# Tuning a nanobody against a putative copper pump

The target is putative copper-exporting P-type ATPase A from Methanosarcinaceae, possibly just one domain of it.

Target sequence: MTQEIININGMMCGHCQATVEKAIKAVKGVKNVKVDLEKKQAAVEYDDAATDMSKIKKAVTDAGYEVVV

The binder is a 124-residue nanobody, numbered sequentially along its chain.

Starting design: QVQLVESGGGLVQAGGSLTLSCVASGRTDSLENMGWFRQAPGKEREFVAAIILVFDRTNYADSVKGRFTISRDDAKNTVYLQMNSLKPEETAVYYCAASLHINYRRLREEPDYWGQGTQVTVSS

The two are predicted to dock like this:
Amino acid sequence: MTQEIININGMMCGHCQATVEKAIKAVKGVKNVKVDLEKKQAAVEYDDAATDMSKIKKAVTDAGYEVVV
Amino acid sequence: QVQLVESGGGLVQAGGSLTLSCVASGRTDSLENMGWFRQAPGKEREFVAAIILVFDRTNYADSVKGRFTISRDDAKNTVYLQMNSLKPEETAVYYCAASLHINYRRLREEPDYWGQGTQVTVSS
């Protein structure tokens, strides 16, 4: 089980928070996600045998939000 | 800067219970992990328990599972260690620790902040 922080631009409101959380939760292997609008971050807990940060970051960009490196 | 202050240590009889508290102050919004370590006389400091604050995900050393519980205040500045069924070999200085990194291994291996410690003495 691994935990990572993703920095995300473009989340302006609670609807954006819910959209990003839903997109990340849909990735197989993600156990927990929490979006913080003030920090512009998603905290993610995932099984690194089932998925990786590349797939999780892609889910964020597919939902229409920019991942900051 | 973060400061960690432990409290709640003391003398307790074997089989007894004790609750430790750790209050964080300063730039506490940057903390991702908090936990407890202990150091018995003449021994190396060892991990006891940790909590990933955003997920309330708890981790314990095998020696304390089922007897110790780590928890946090909703206000997010305080973590607790409830210690039940205490054994004489658990006599030690208990230290609060905190990490700026969300990965719990970072807390176990290299915490960013340490408290001053609180003495727990378990008499037989």

The site is mostly strand, covering target residues T2 to I5, N32 to K34, Q41 and A43 to E45, plus M1 and K39 in loops. All structures here are computed, and each effect reflects a model's assessment of the interface rather than a measurement. Every variant is built on the incumbent, the best design so far.

## CDR3 and the target's first strand

Problem: What does N103H do in CDR3?

Solution: It is predicted to weaken binding. N103 only grazes target T2 and Q3, yet with histidine the model cannot place the binder reliably. Such light contact does not explain the loss.

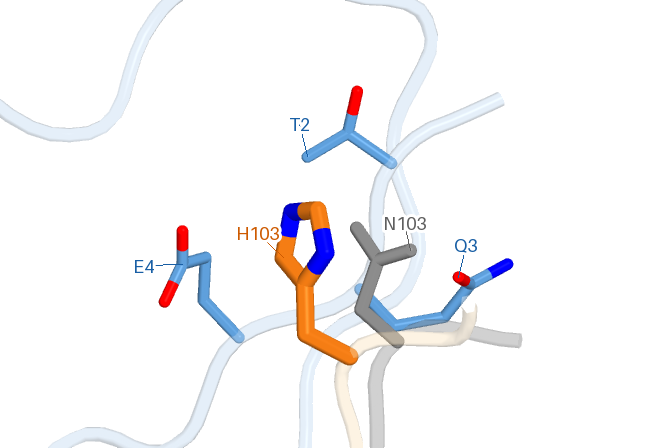
N103H near target T2, Q3 and E4, with the old side chain gray, the new one orange and target residues blue. Only one of the repeated predictions is pictured each time, with dashes for its possible hydrogen bonds; the text counts only contacts that most of the models share.

Problem: How do T58P in CDR2 and I102L and N103S in CDR3 fare together?

Solution: Predicted affinity is lower, and the binding mode becomes uncertain. I102 lies against target Q3, E4 and I5, N103 skims the surface, and T58 has no steady contact. Leucine's different branching or proline's rigidity could be responsible.

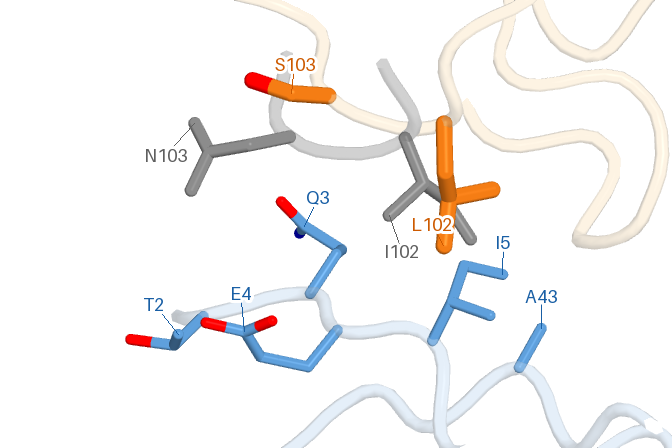
I102L and N103S beside target T2 to I5 and A43.

## The CDR2 patch and its surroundings

Problem: What follows from D29E in CDR1 with V54Y in CDR2?

Solution: The pair is predicted to be deleterious. D29 makes a backbone hydrogen bond to target K39, and V54 rests against target K34 and A43. No dependable pose remains, perhaps because tyrosine overfills valine's space, though neither change is isolated.

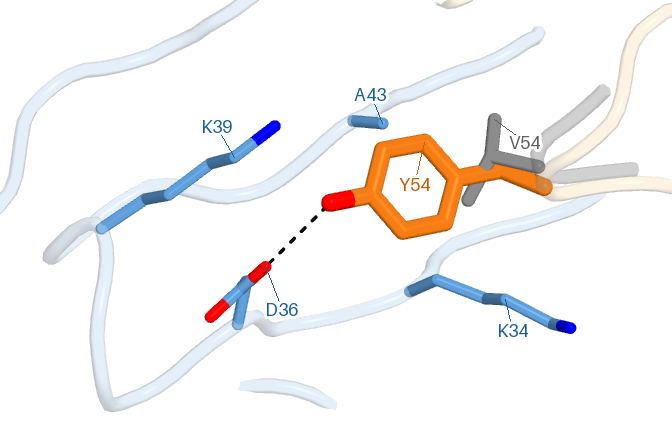
V54Y among target K34, D36, K39 and A43.

Problem: What is the effect of R57N?

Solution: Predicted affinity decreases, and the docking is unclear. R57 forms a salt bridge with target E45, which short, neutral asparagine cannot reproduce.

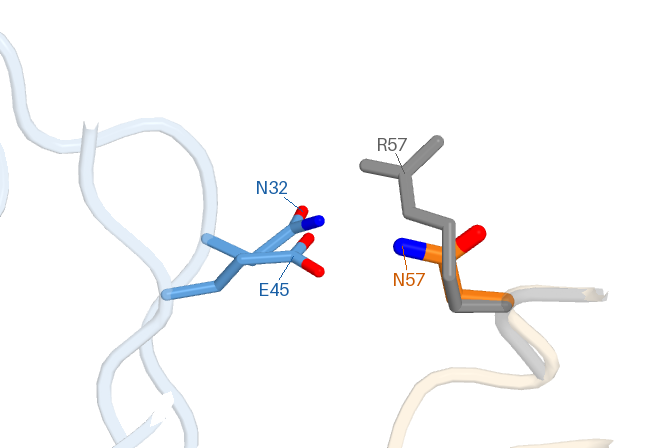
R57N, overlaid on the earlier pose, near target N32 and E45.

Problem: How does F55L compare?

Solution: This variant is expected to be a weaker binder. F55 spreads across target N32, V33, K34, A43, V44 and E45. Leucine is hydrophobic too but offers less surface, which may be why no convincing complex emerges.

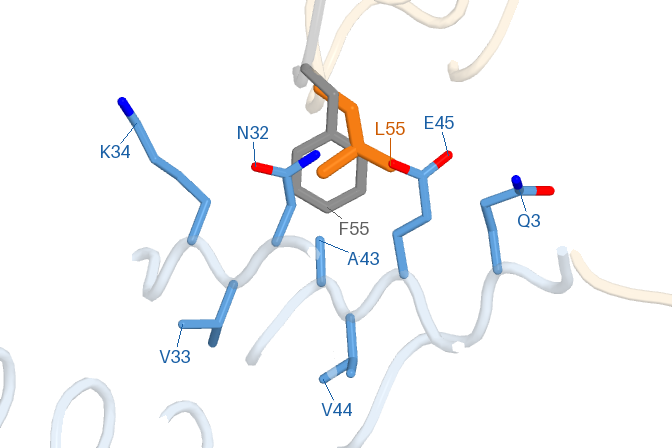
F55L, overlaid on the earlier pose, facing target N32 to K34 and A43 to E45.

Problem: What about F55Y with N103L?

Solution: Together they are predicted to weaken binding, leaving the pose unresolved. Tyrosine adds a hydroxyl at F55's broad contact, while leucine removes a polar group near target T2 and Q3. Either could be costly.

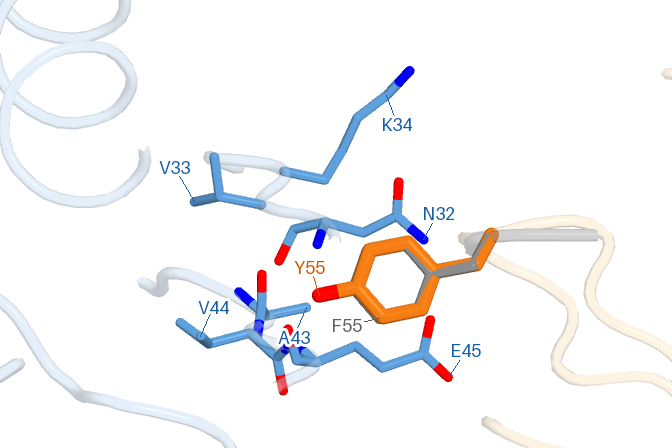
F55Y, overlaid on the earlier pose, by target N32 to K34 and A43 to E45.

Problem: What does I52M bring to CDR2?

Solution: Predicted affinity is lower, with no trustworthy placement. I52 leans on target Q3, and flexible methionine may hold that contact less firmly than branched isoleucine.

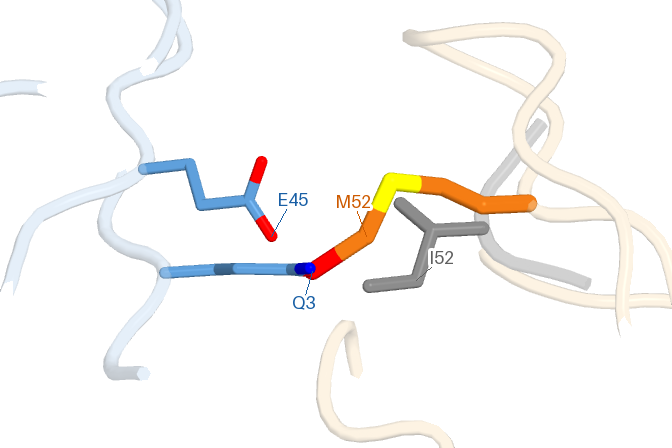
I52M near target Q3 and E45.

Problem: How does R57Y perform?

Solution: It is predicted to be deleterious, again without a clear pose. Tyrosine, like asparagine, cannot form the salt bridge to target E45, suggesting that the positive charge matters.

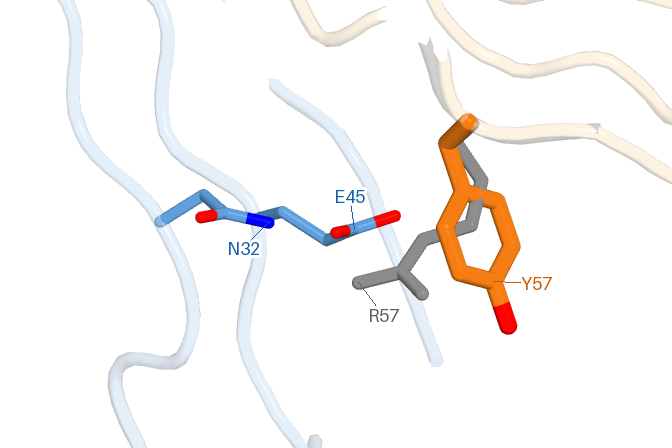
R57Y, overlaid on the earlier pose, beside target N32 and E45.

## CDR3 around target Q3

Problem: What happens with N103Y?

Solution: Predicted affinity decreases, and the model cannot settle on a complex. A large ring may fit poorly where asparagine brushes target T2 and Q3. The starting design remains the incumbent.

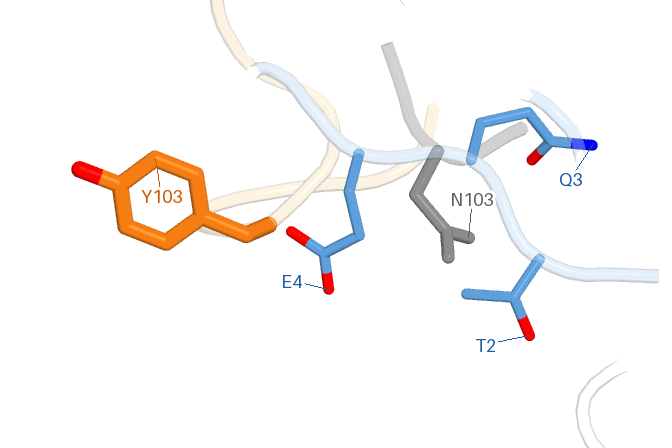
N103Y, overlaid on the earlier pose, near target T2, Q3 and E4.

Problem: And next door, Y104E?

Solution: The change is predicted to strengthen binding and is carried forward. Y104 offers only a backbone hydrogen bond to target Q3. E104 keeps it, adds another hydrogen bond and nestles against Q3. A carboxylate suits glutamine's amide, which apparently outweighs the like charge of nearby target E45.

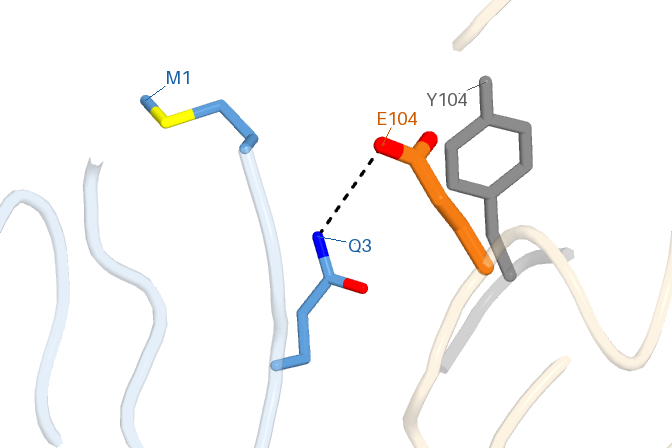
Y104E with target M1 and Q3.

Problem: What does N103Y do with E104 in place?

Solution: It is expected to give a weaker binder. Tyrosine touches target T2 and Q3 as lightly as asparagine does, while I102 loses contact with target A43 and E104 stops resting against Q3. The ring seems to disturb its neighbours for no gain.

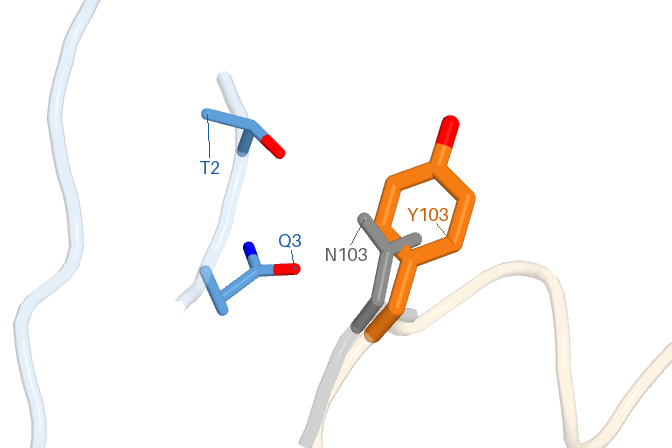
N103Y alongside target T2 and Q3.

## CDR1 and the CDR3 flanks

Problem: How do E32Y in CDR1 and H101D in CDR3 work together?

Solution: Predicted affinity increases, making this variant the incumbent. Binder E32 has no steady contact, whereas Y32 lies against target I5 and hydrogen-bonds to target Q41. Tyrosine suits this mixed surface, with a ring for packing and a hydroxyl for bonding. Neither H101 nor D101 holds a contact.

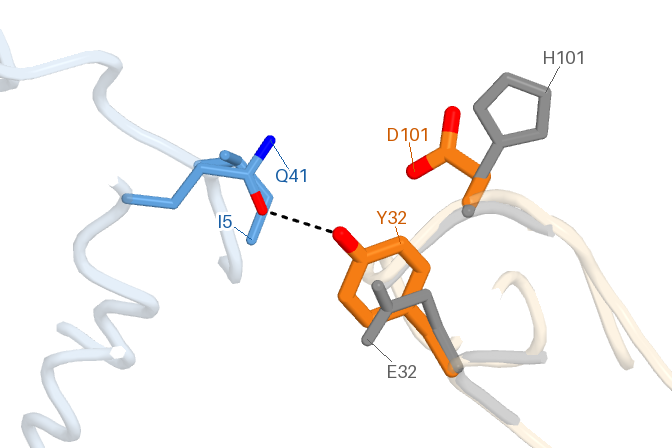
E32Y and H101D, with target I5 and Q41.

Problem: What if Y32E reverses one of those changes?

Solution: Predicted affinity is lower, so Y32 stays. Glutamate hardly reaches target I5 and loses the bond to target Q41, and E104 also loses a hydrogen bond to target Q3. With D101 held constant, this isolates a benefit from tyrosine.

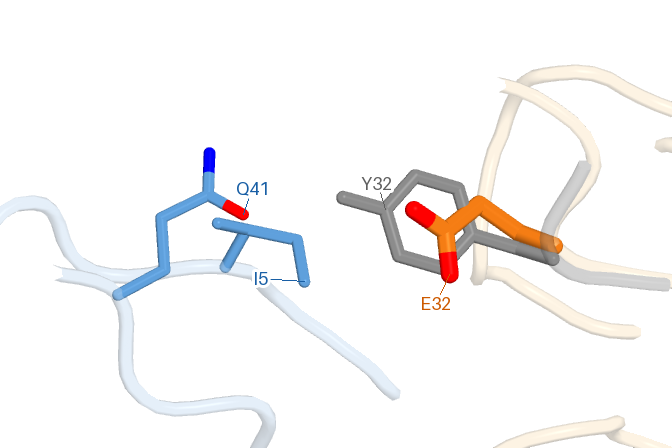
Y32E by target I5 and Q41.

Problem: What comes of S30W in CDR1 with R105K and L107F in CDR3?

Solution: The trio is predicted to be beneficial and joins the incumbent. Unlike serine, W30 reaches target K39, whose long side chain suits an aromatic partner. Binder positions 105 and 107 have no steady contact before or after. Elsewhere, N103 gains hydrogen bonds to target T2 and the Q3 backbone, and R106 gains a salt bridge to target E4. No single change can claim the credit.

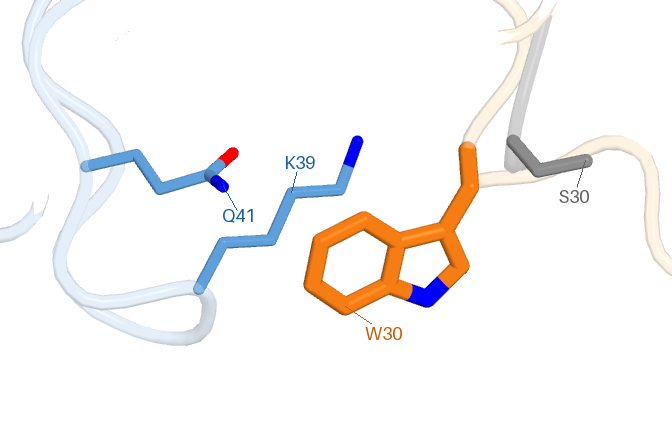
S30W near target K39 and Q41.

Problem: What results from W30S with D101S?

Solution: The pair is predicted to weaken binding. S30 gives up tryptophan's contact with target K39, and position 101 remains off the interface. N103's bond to the target Q3 backbone, E104's packing and R106's salt bridge also disappear. This fits a role for W30, but D101 may contribute indirectly.

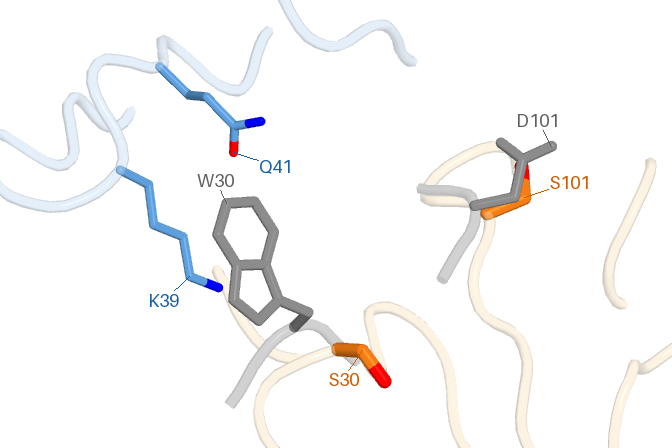
W30S and D101S, with target K39 and Q41.

## Contacts across the three loops

Problem: How do V54L and I102N compare with the incumbent?

Solution: Predicted affinity falls sharply, and the binder's placement becomes doubtful. V54 sits against target K34 and A43, while I102 covers target Q3, E4, I5 and A43. Leucine may crowd the first patch, and polar asparagine may suit the second poorly, but their effects cannot be separated.

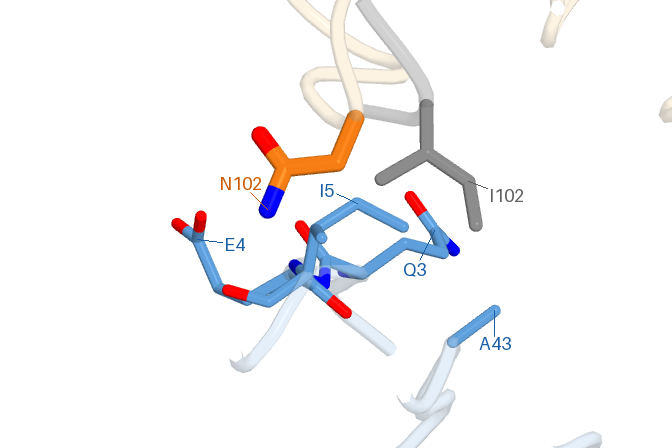
I102N, overlaid on the earlier pose, facing target Q3, E4, I5 and A43.

Problem: What does D29N do in CDR1?

Solution: It is predicted to be roughly neutral, and the incumbent keeps D29. Both residues make the backbone hydrogen bond to target K39, so the charge seems unimportant.

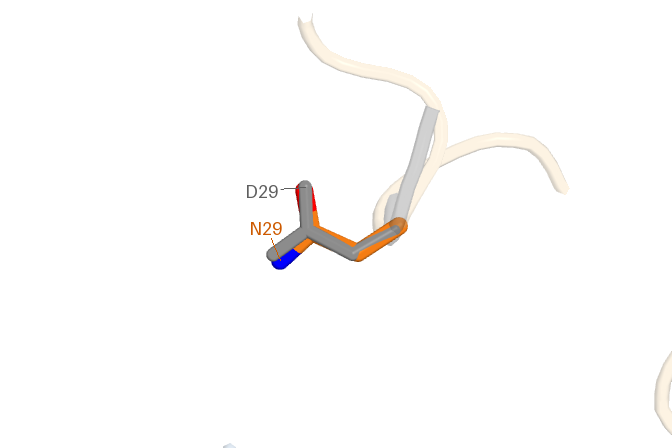
D29N, with no target residue near enough to draw.

Problem: What happens when F55L and N103H are combined?

Solution: This variant is expected to be a much weaker binder. L55 still meets target N32, V33 and A43 and adds a backbone hydrogen bond to N32, but loses phenylalanine's reach to V44 and E45. H103 keeps the bond to the target Q3 backbone and trades T2 for E4. E104's packing and R106's salt bridge vanish, so both loops appear to suffer.

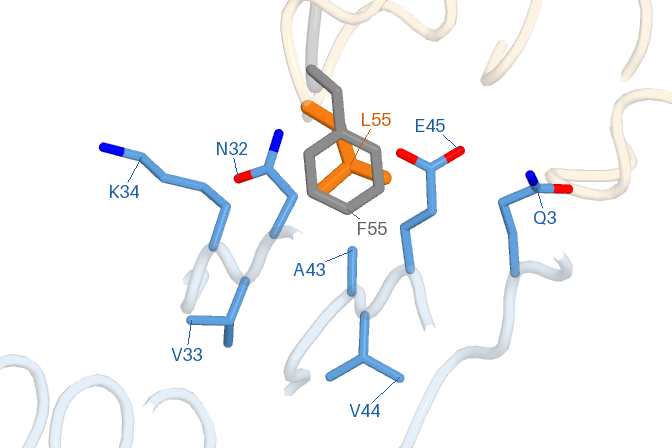
F55L against target Q3, N32 to K34 and A43 to E45.

## The whole interface

The best design carries S30W, E32Y, H101D, Y104E, R105K and L107F. Its predicted affinity is far higher than the starting design's, and the modelled interface is moderately confident.

Final design: QVQLVESGGGLVQAGGSLTLSCVASGRTDWLYNMGWFRQAPGKEREFVAAIILVFDRTNYADSVKGRFTISRDDAKNTVYLQMNSLKPEETAVYYCAASLDINEKRFREEPDYWGQGTQVTVSS

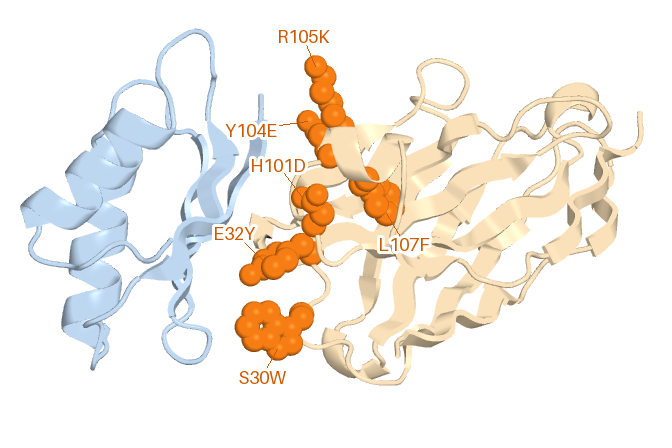
The final complex, with the target pale blue, the binder pale orange and the changed side chains as orange spheres.

In CDR2, the predictions favor phenylalanine at 55 spanning the target's strands, branched hydrophobic I52 and V54 beside it, and a positive R57 opposite target E45. In CDR3, they favor hydrophobic I102 over target Q3 to I5, small polar N103 bonding to T2 and Q3, and E104 gripping Q3, with R106 paired to E4. In CDR1, they favor Y32 between target I5 and Q41 and, less certainly, W30 against K39. Binder position 29 accepts aspartate or asparagine.

The predictions argue against rings at binder position 103, methionine at 52, leucine at 55, glutamate at 32 and loss of the charge at 57. Replacing V54 or I102 also looks risky, though those changes appear only in combination with others.